# Minibinder design against a DUF4351 domain-containing protein from Cyanophyceae

Target sequence: MREDIMKESVIYQDIKSQGKAEGKAEGKQEGEANLIKILLNSRFGQIEPDLTEIINQLSVEQLESLGTLLLNFESESDLRDWLTQQD

Starting binder sequence: DDEAEERAAREIFKAAARRNMKLLELLESMDLNPYYQGMIRLAKRLLRMLLRKADDDDDDESEETFEELMRILRIIAEIMSEILDVYKDEDD

Predicted complex (target, then binder):
Amino acid sequence: MREDIMKESVIYQDIKSQGKAEGKAEGKQEGEANLIKILLNSRFGQIEPDLTEIINQLSVEQLESLGTLLLNFESESDLRDWLTQQD
Amino acid sequence: DDEAEERAAREIFKAAARRNMKLLELLESMDLNPYYQGMIRLAKRLLRMLLRKADDDDDDESEETFEELMRILRIIAEIMSEILDVYKDEDD
């Protein structure tokens, strides 16, 4: 009975280690996506929820490209055009 | 003299951006959690862009563009302050 608990603990530690590695990659993407959303909300006000969902799914490389293009957008429509081009 | 005031404001902006870049590099070296590391990487990229635009000799730059550069710099400074507050609280 105690051996079953110890066995599950070993499996739990392996799962936790894998989740920690995934959390690192997701954390970096989440940080960049959140900063992008702060910048866009500051520039255009609250953007549409469908655009927010797209931004949350962008890769780190795409988020960094968006950040450098931010000042080229004159409106939320320009943002939408760029985001739909990423499909 | 409006041109002298604009030139001085631009130089102050560039100095602040360079200082913030050095602070971000320091924060990056501290091995902070991945969320803040992501924010720092993007913020550094943004600061490099701000410095390029502030150094641009193009006379087409508008007052609204400079205001937007300043807004971005202010947001980066606020993010750095939040990160430093988290770090300071952990030391206490």

All structures and effects described here were computed, and binding was never measured.

Round 1. G38D, R45P and R71H sharply lowered predicted affinity, so the starting binder remained the working design. The variant had no reliable docked position. Binder G38 had lain just against target K28, G31 and E32, R45 had formed a salt bridge with target E64, and R71 had touched target S42. Aspartate near E32 could be repelled, and proline could distort the binder's second helix.

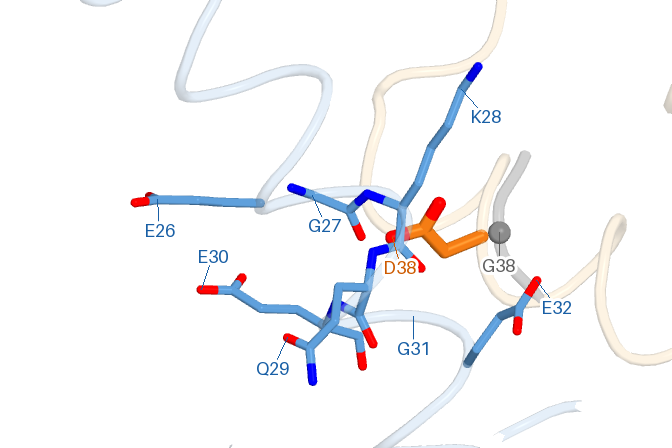
G38D overlaid on the earlier pose near target K28, G31 and E32, with the old residue gray, the new one orange and target residues blue. These views use one predicted model apiece and draw its polar contacts as dashes; only those that persist from model to model count as bonds in the text.

Round 2. P34W and Y35T left predicted affinity about level and were not kept. Tryptophan retained proline's contacts with target K24 and G27 and reached G23. Threonine touched only target E30, giving up tyrosine's contact with G31 and hydrogen bond to N34. The pose shifted, and binder M39 also left target N34. Gains and losses may have cancelled.

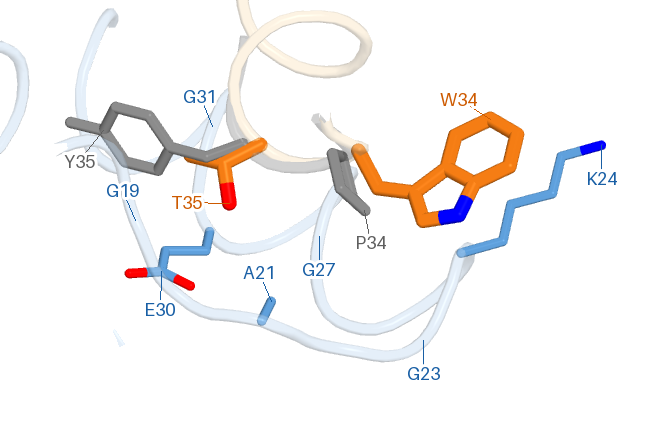
Y35T and P34W near target K24, G27 and E30, with the old binder overlaid on the new pose.

Round 3. With L42Y, A43M and R45K, the design was expected to be a much weaker binder. Binder L42 had nestled among target E32, L35, I36 and E64. Tyrosine extended to target L63 and G67, hydrogen-bonding to their backbone, while methionine pressed against target L35. Lysine touched target E64 without the salt bridge and lost T68. The pose moved, suggesting that the added bulk did not fit.

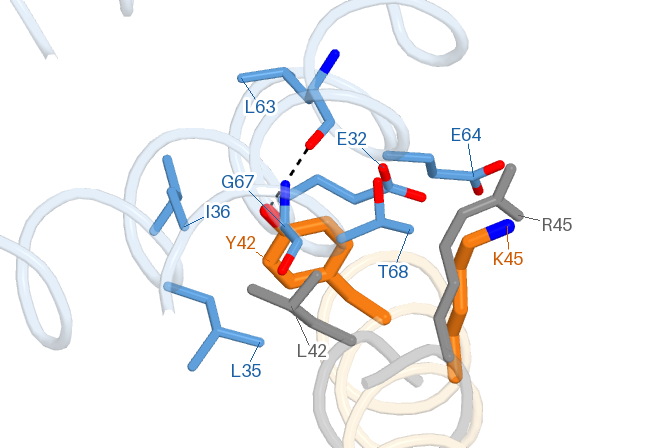
L42Y and R45K beside target L35, I36, L63, E64 and G67.

Round 4. Predicted affinity fell steeply with Y35R, L42Y and I72V. No dependable complex emerged. Binder Y35 had covered target G31, where a flat ring may fit better than a flexible, charged arginine, and I72 had contacted target L39 and L71. Tyrosine at binder position 42 was again suspect, though its effect was not isolated.

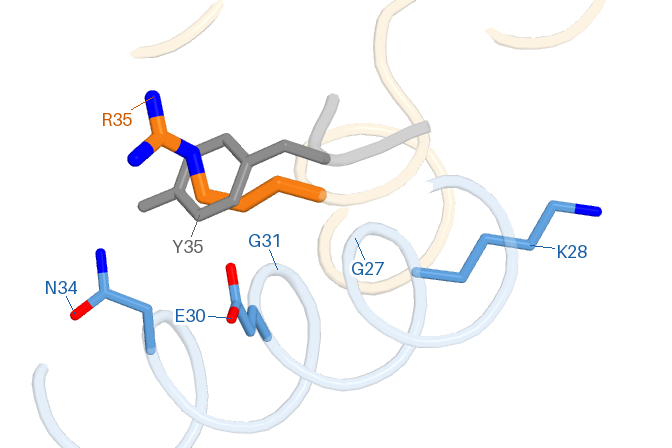
Y35R overlaid on the earlier pose near target E30, G31 and N34.

Round 5. The pair L46Y and L69M gave what was expected to be a far weaker binder. Tyrosine kept leucine's contact with target G67 and added L39 and L70, but methionine lost a faint contact with target L71. Binder R71 and I79 came away from target S42 and L35, respectively. The large ring may have wedged the binder's third helix off the target.

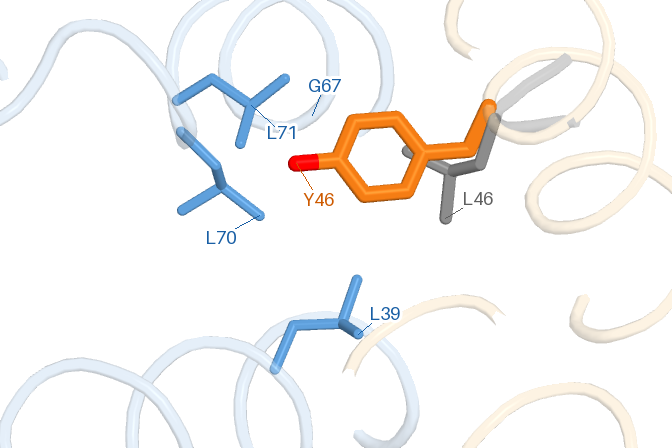
L46Y near target L39, G67 and L70, with the old binder overlaid on the new pose.

Round 6. I75V and I79V made little difference to predicted affinity and were set aside. Binder V75 still rested against target I38 and L39, whereas V79 only grazed target L35, which isoleucine had contacted fully. Binder L69 settled against target L71, and binder R71 reached target R43. This hydrophobic patch apparently tolerated slightly smaller side chains.

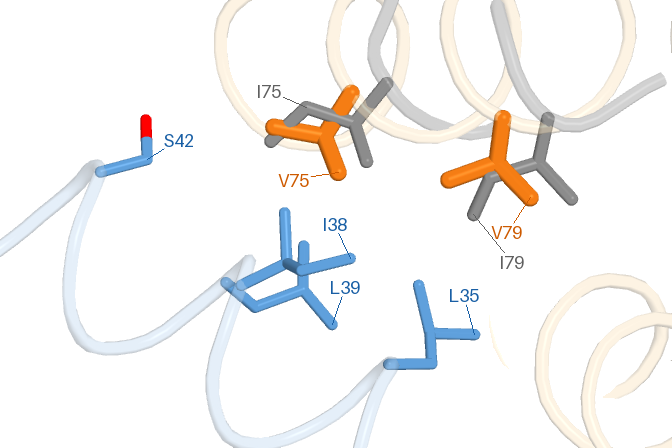
I75V and I79V facing target L35, I38 and L39.

Round 7. After P34K, R45F and L69E, predicted affinity was essentially unchanged, as was the working design. Lysine kept target G27 but lost K24. Phenylalanine lay against target E64 and T68 without arginine's salt bridge, and glutamate took over from binder M49 against target L71. Binder Q37 and M39 gained contacts with target K28 and L35, respectively. The salt bridge therefore seemed dispensable in this combination.

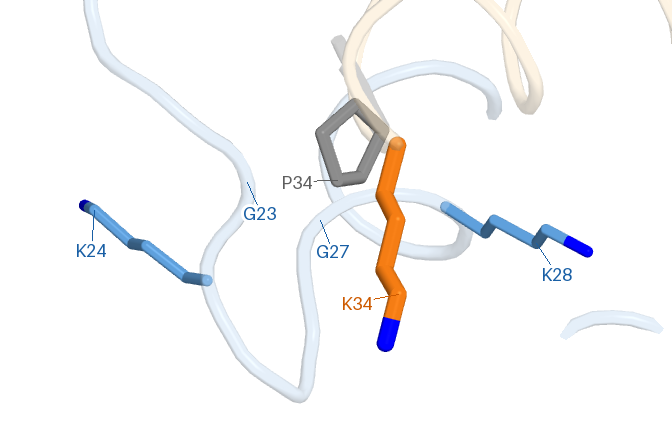
P34K near target K24 and G27, with the old binder overlaid on the new pose.

Round 8. Y35F and M39Q raised predicted affinity, and this variant became the working design. Phenylalanine preserved the ring's contacts with target E30, G31 and N34 but, lacking a hydroxyl, lost the hydrogen bond to N34. Glutamine supplied one instead, while staying against target G31 as methionine had. Its amide is a natural partner for asparagine, so the mutations may have complemented each other.

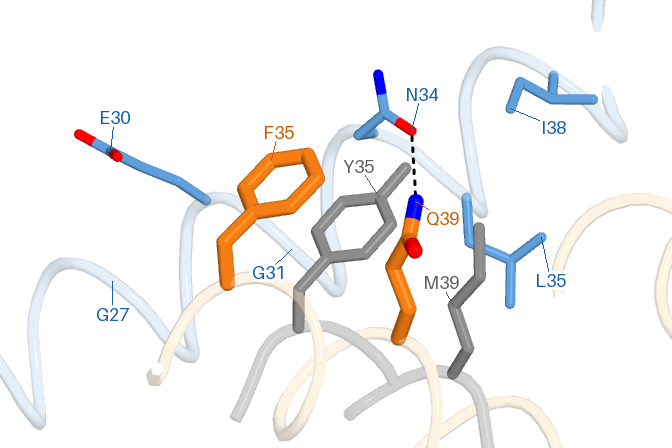
Y35F and M39Q beside target E30, G31 and N34.

Round 9. F35R and Y87E caused a large drop in predicted affinity. The binder could no longer be placed with confidence. Binder Y87 had made no consistent target contact, so the likelier cause was replacing the ring over target E30, G31 and N34 with arginine, as in round 4. An effect of Y87E on the binder's fold could not be excluded.

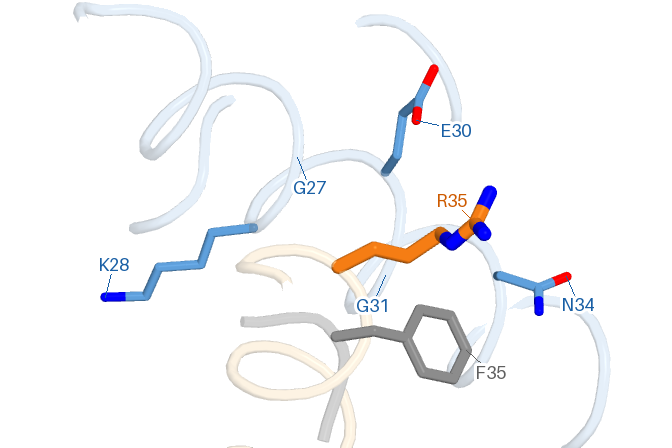
F35R near target G27, E30, G31 and N34.

Round 10. A much weaker binder was predicted for L42F, E68A and E90K. Like tyrosine earlier, phenylalanine spread beyond leucine's site to target L63 and G67. Alanine removed binder E68's salt bridge to target R43, and binder position 90 stayed clear of the target. Crowding at position 42, the lost charge pair or both could have been responsible.

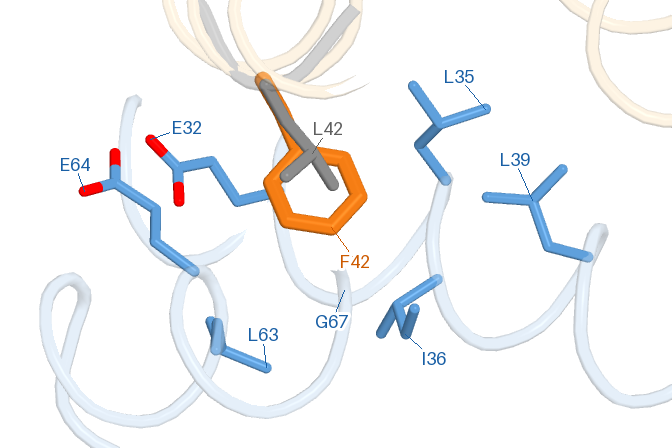
L42F among target L35, I36, L63, E64 and G67.

Round 11. Predicted affinity fell with L42V, R45A and E90R. Valine retained target E32, L35 and I36 but no longer reached E64, alanine gave up the salt bridge to E64, and R90 made no lasting contact. Binder R41 lost its salt bridge to target E32 and sat near the like-charged target K28. Binder L46 and I75 also slipped from target G67 and I38, respectively. The shorter side chains probably left the interface underfilled.

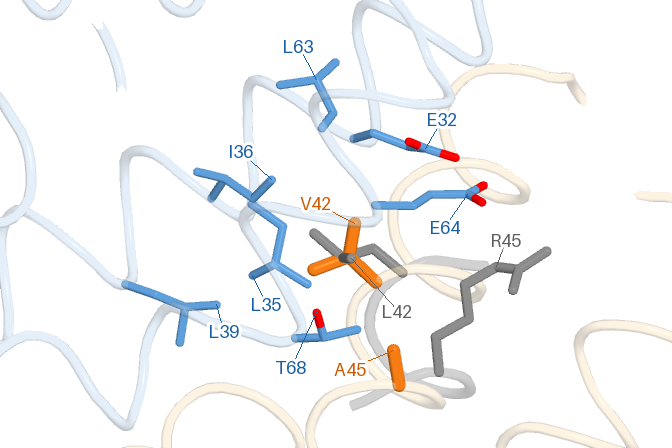
L42V and R45A near target E32, L35, I36, E64 and T68.

Round 12. R45K, L46I and L69Y produced what was expected to be a stronger binder, which became the working design. Lysine preserved the salt bridge to target E64 and added contact with T68, while isoleucine stayed against target G67. Tyrosine rested on target L71, which leucine had only brushed, although binder K53 lost that contact. Better coverage of T68 and L71 may have helped, but the mutations were not tested separately.

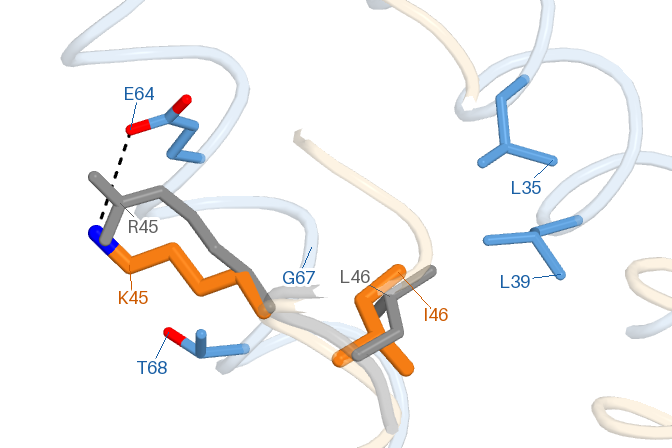
R45K and L46I beside target E64, G67 and T68.

Round 13. F35Q, Q39T and L42F sent predicted affinity far below that of the working design. No credible binding arrangement was found. The mutations removed the ring over target G31, shortened the side chain that had hydrogen-bonded to target N34, and put an aromatic residue back in leucine's site by target L35 and I36. Any of these could have disrupted the fit.

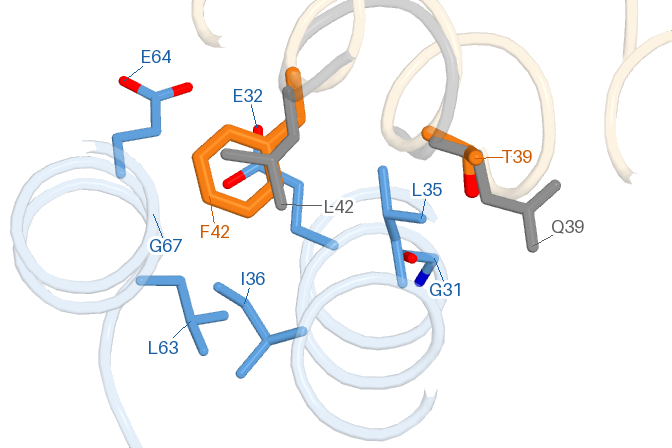
L42F and Q39T overlaid on the earlier pose near target G31, L35, I36 and E64.

Round 14. The variant carrying P34W, I46H and I72L was expected to bind far more weakly. Its placement on the target was uncertain. Tryptophan near target K24 and G27 had been tolerated in round 2, which pointed toward the other mutations. Histidine brought a polar ring to the site by target G67, and leucine altered the shape presented to target L39 and L71.

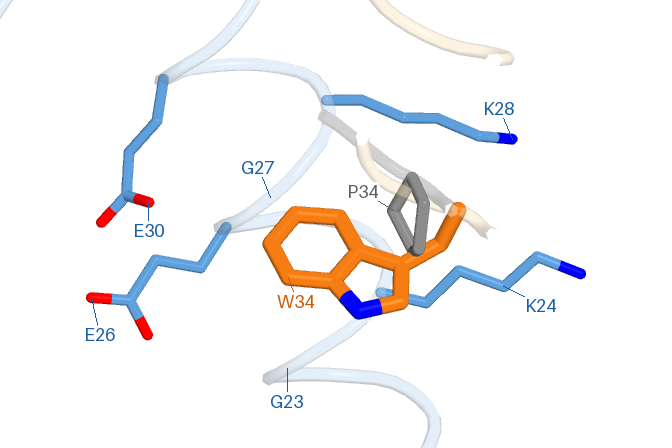
P34W overlaid on the earlier pose near target G23, K24 and G27.

Round 15. G38K and I46G reduced predicted affinity drastically. The model settled on no trustworthy pose. Lysine introduced bulk and charge where glycine had allowed a close approach to target K28, G31 and E32. Glycine at binder position 46 removed the side chain facing target G67 and may also have destabilized the helix.

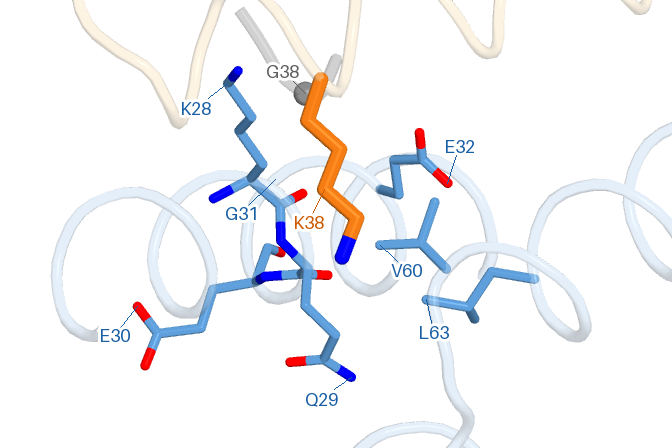
G38K overlaid on the earlier pose near target K28, G31 and E32.

Round 16. Predicted affinity held steady with D1S, M49V and E68V, which were not carried forward. Binder position 1 remained away from the target. V49 kept methionine's contact with target T68 and joined binder L50 and K53 against target L71, while binder Y69 lost that contact. V68 touched target R43 without a salt bridge, suggesting that losing this charge pair did not by itself explain round 10.

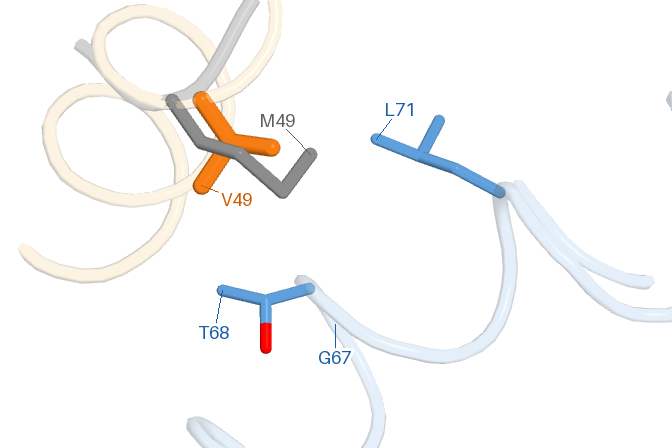
M49V beside target G67, T68 and L71.

Round 17. P34D and R41H were roughly neutral for predicted affinity, and the working design stood. Aspartate retained proline's contacts and added a hydrogen bond to the backbone of target K24. Histidine traded arginine's salt bridges with target E32 and E64 for a hydrogen bond to E64 and contact with target K28, which binder Q37 no longer touched. The new polar contacts may have offset the old.

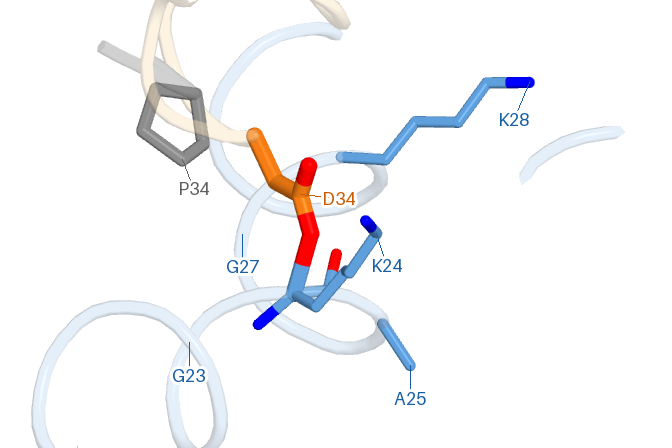
P34D near target G23, K24, G27 and K28.

Round 18. With G38E and R41E, predicted affinity fell a long way. The binder had no convincing docked pose. Binder R41 had paired with target E32 and E64, so glutamate there probably turned attraction into repulsion. G38E added more negative charge near target E32, in a space that may have had little room for a side chain.

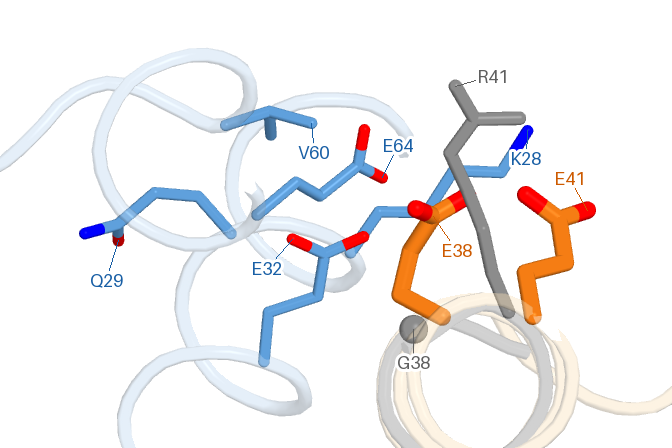
G38E and R41E overlaid on the earlier pose near target K28, E32 and E64.

The best design was the one from round 12. It carried Y35F, M39Q, R45K, L46I and L69Y, had a confidently modelled interface, and was expected to be a stronger binder than the starting design.

Final sequence: DDEAEERAAREIFKAAARRNMKLLELLESMDLNPFYQGQIRLAKKILRMLLRKADDDDDDESEETFEEYMRILRIIAEIMSEILDVYKDEDD

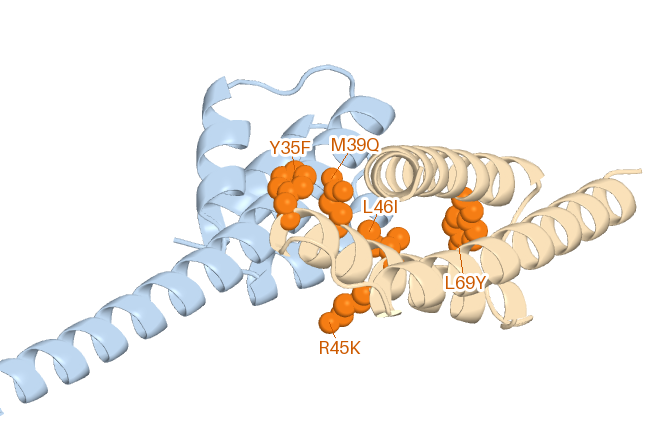
The whole final complex, with the target pale blue, the binder pale orange and side chains that differ from the start as orange spheres.

The predictions favored an interface carried by the binder's second and third helices, though every round combined mutations, so single-position preferences remained inferences. On the second helix, they favored phenylalanine at 35 over target G31, glutamine at 39 to hydrogen-bond with target N34, and glycine at 38. A medium aliphatic side chain suited 42 (leucine, against target L35 and I36) and 46 (isoleucine or leucine, against target G67). Positive residues at 41 and 45 matched target E32 and E64, although neutral replacements were sometimes tolerated.

On the third helix, the predictions favored branched hydrophobic residues at 72, 75 and 79 against target L35, I38, L39 and L71, with tyrosine at 69 also covering L71. Binder positions 34, 49 and 68 appeared more permissive. They argued against charged side chains at 38, arginine at 35, glutamate at 41, proline at 45, and aromatic rings or excessive trimming at 42 and 46. Rings at those last positions could reach more of the target, yet always came with much lower predicted affinity.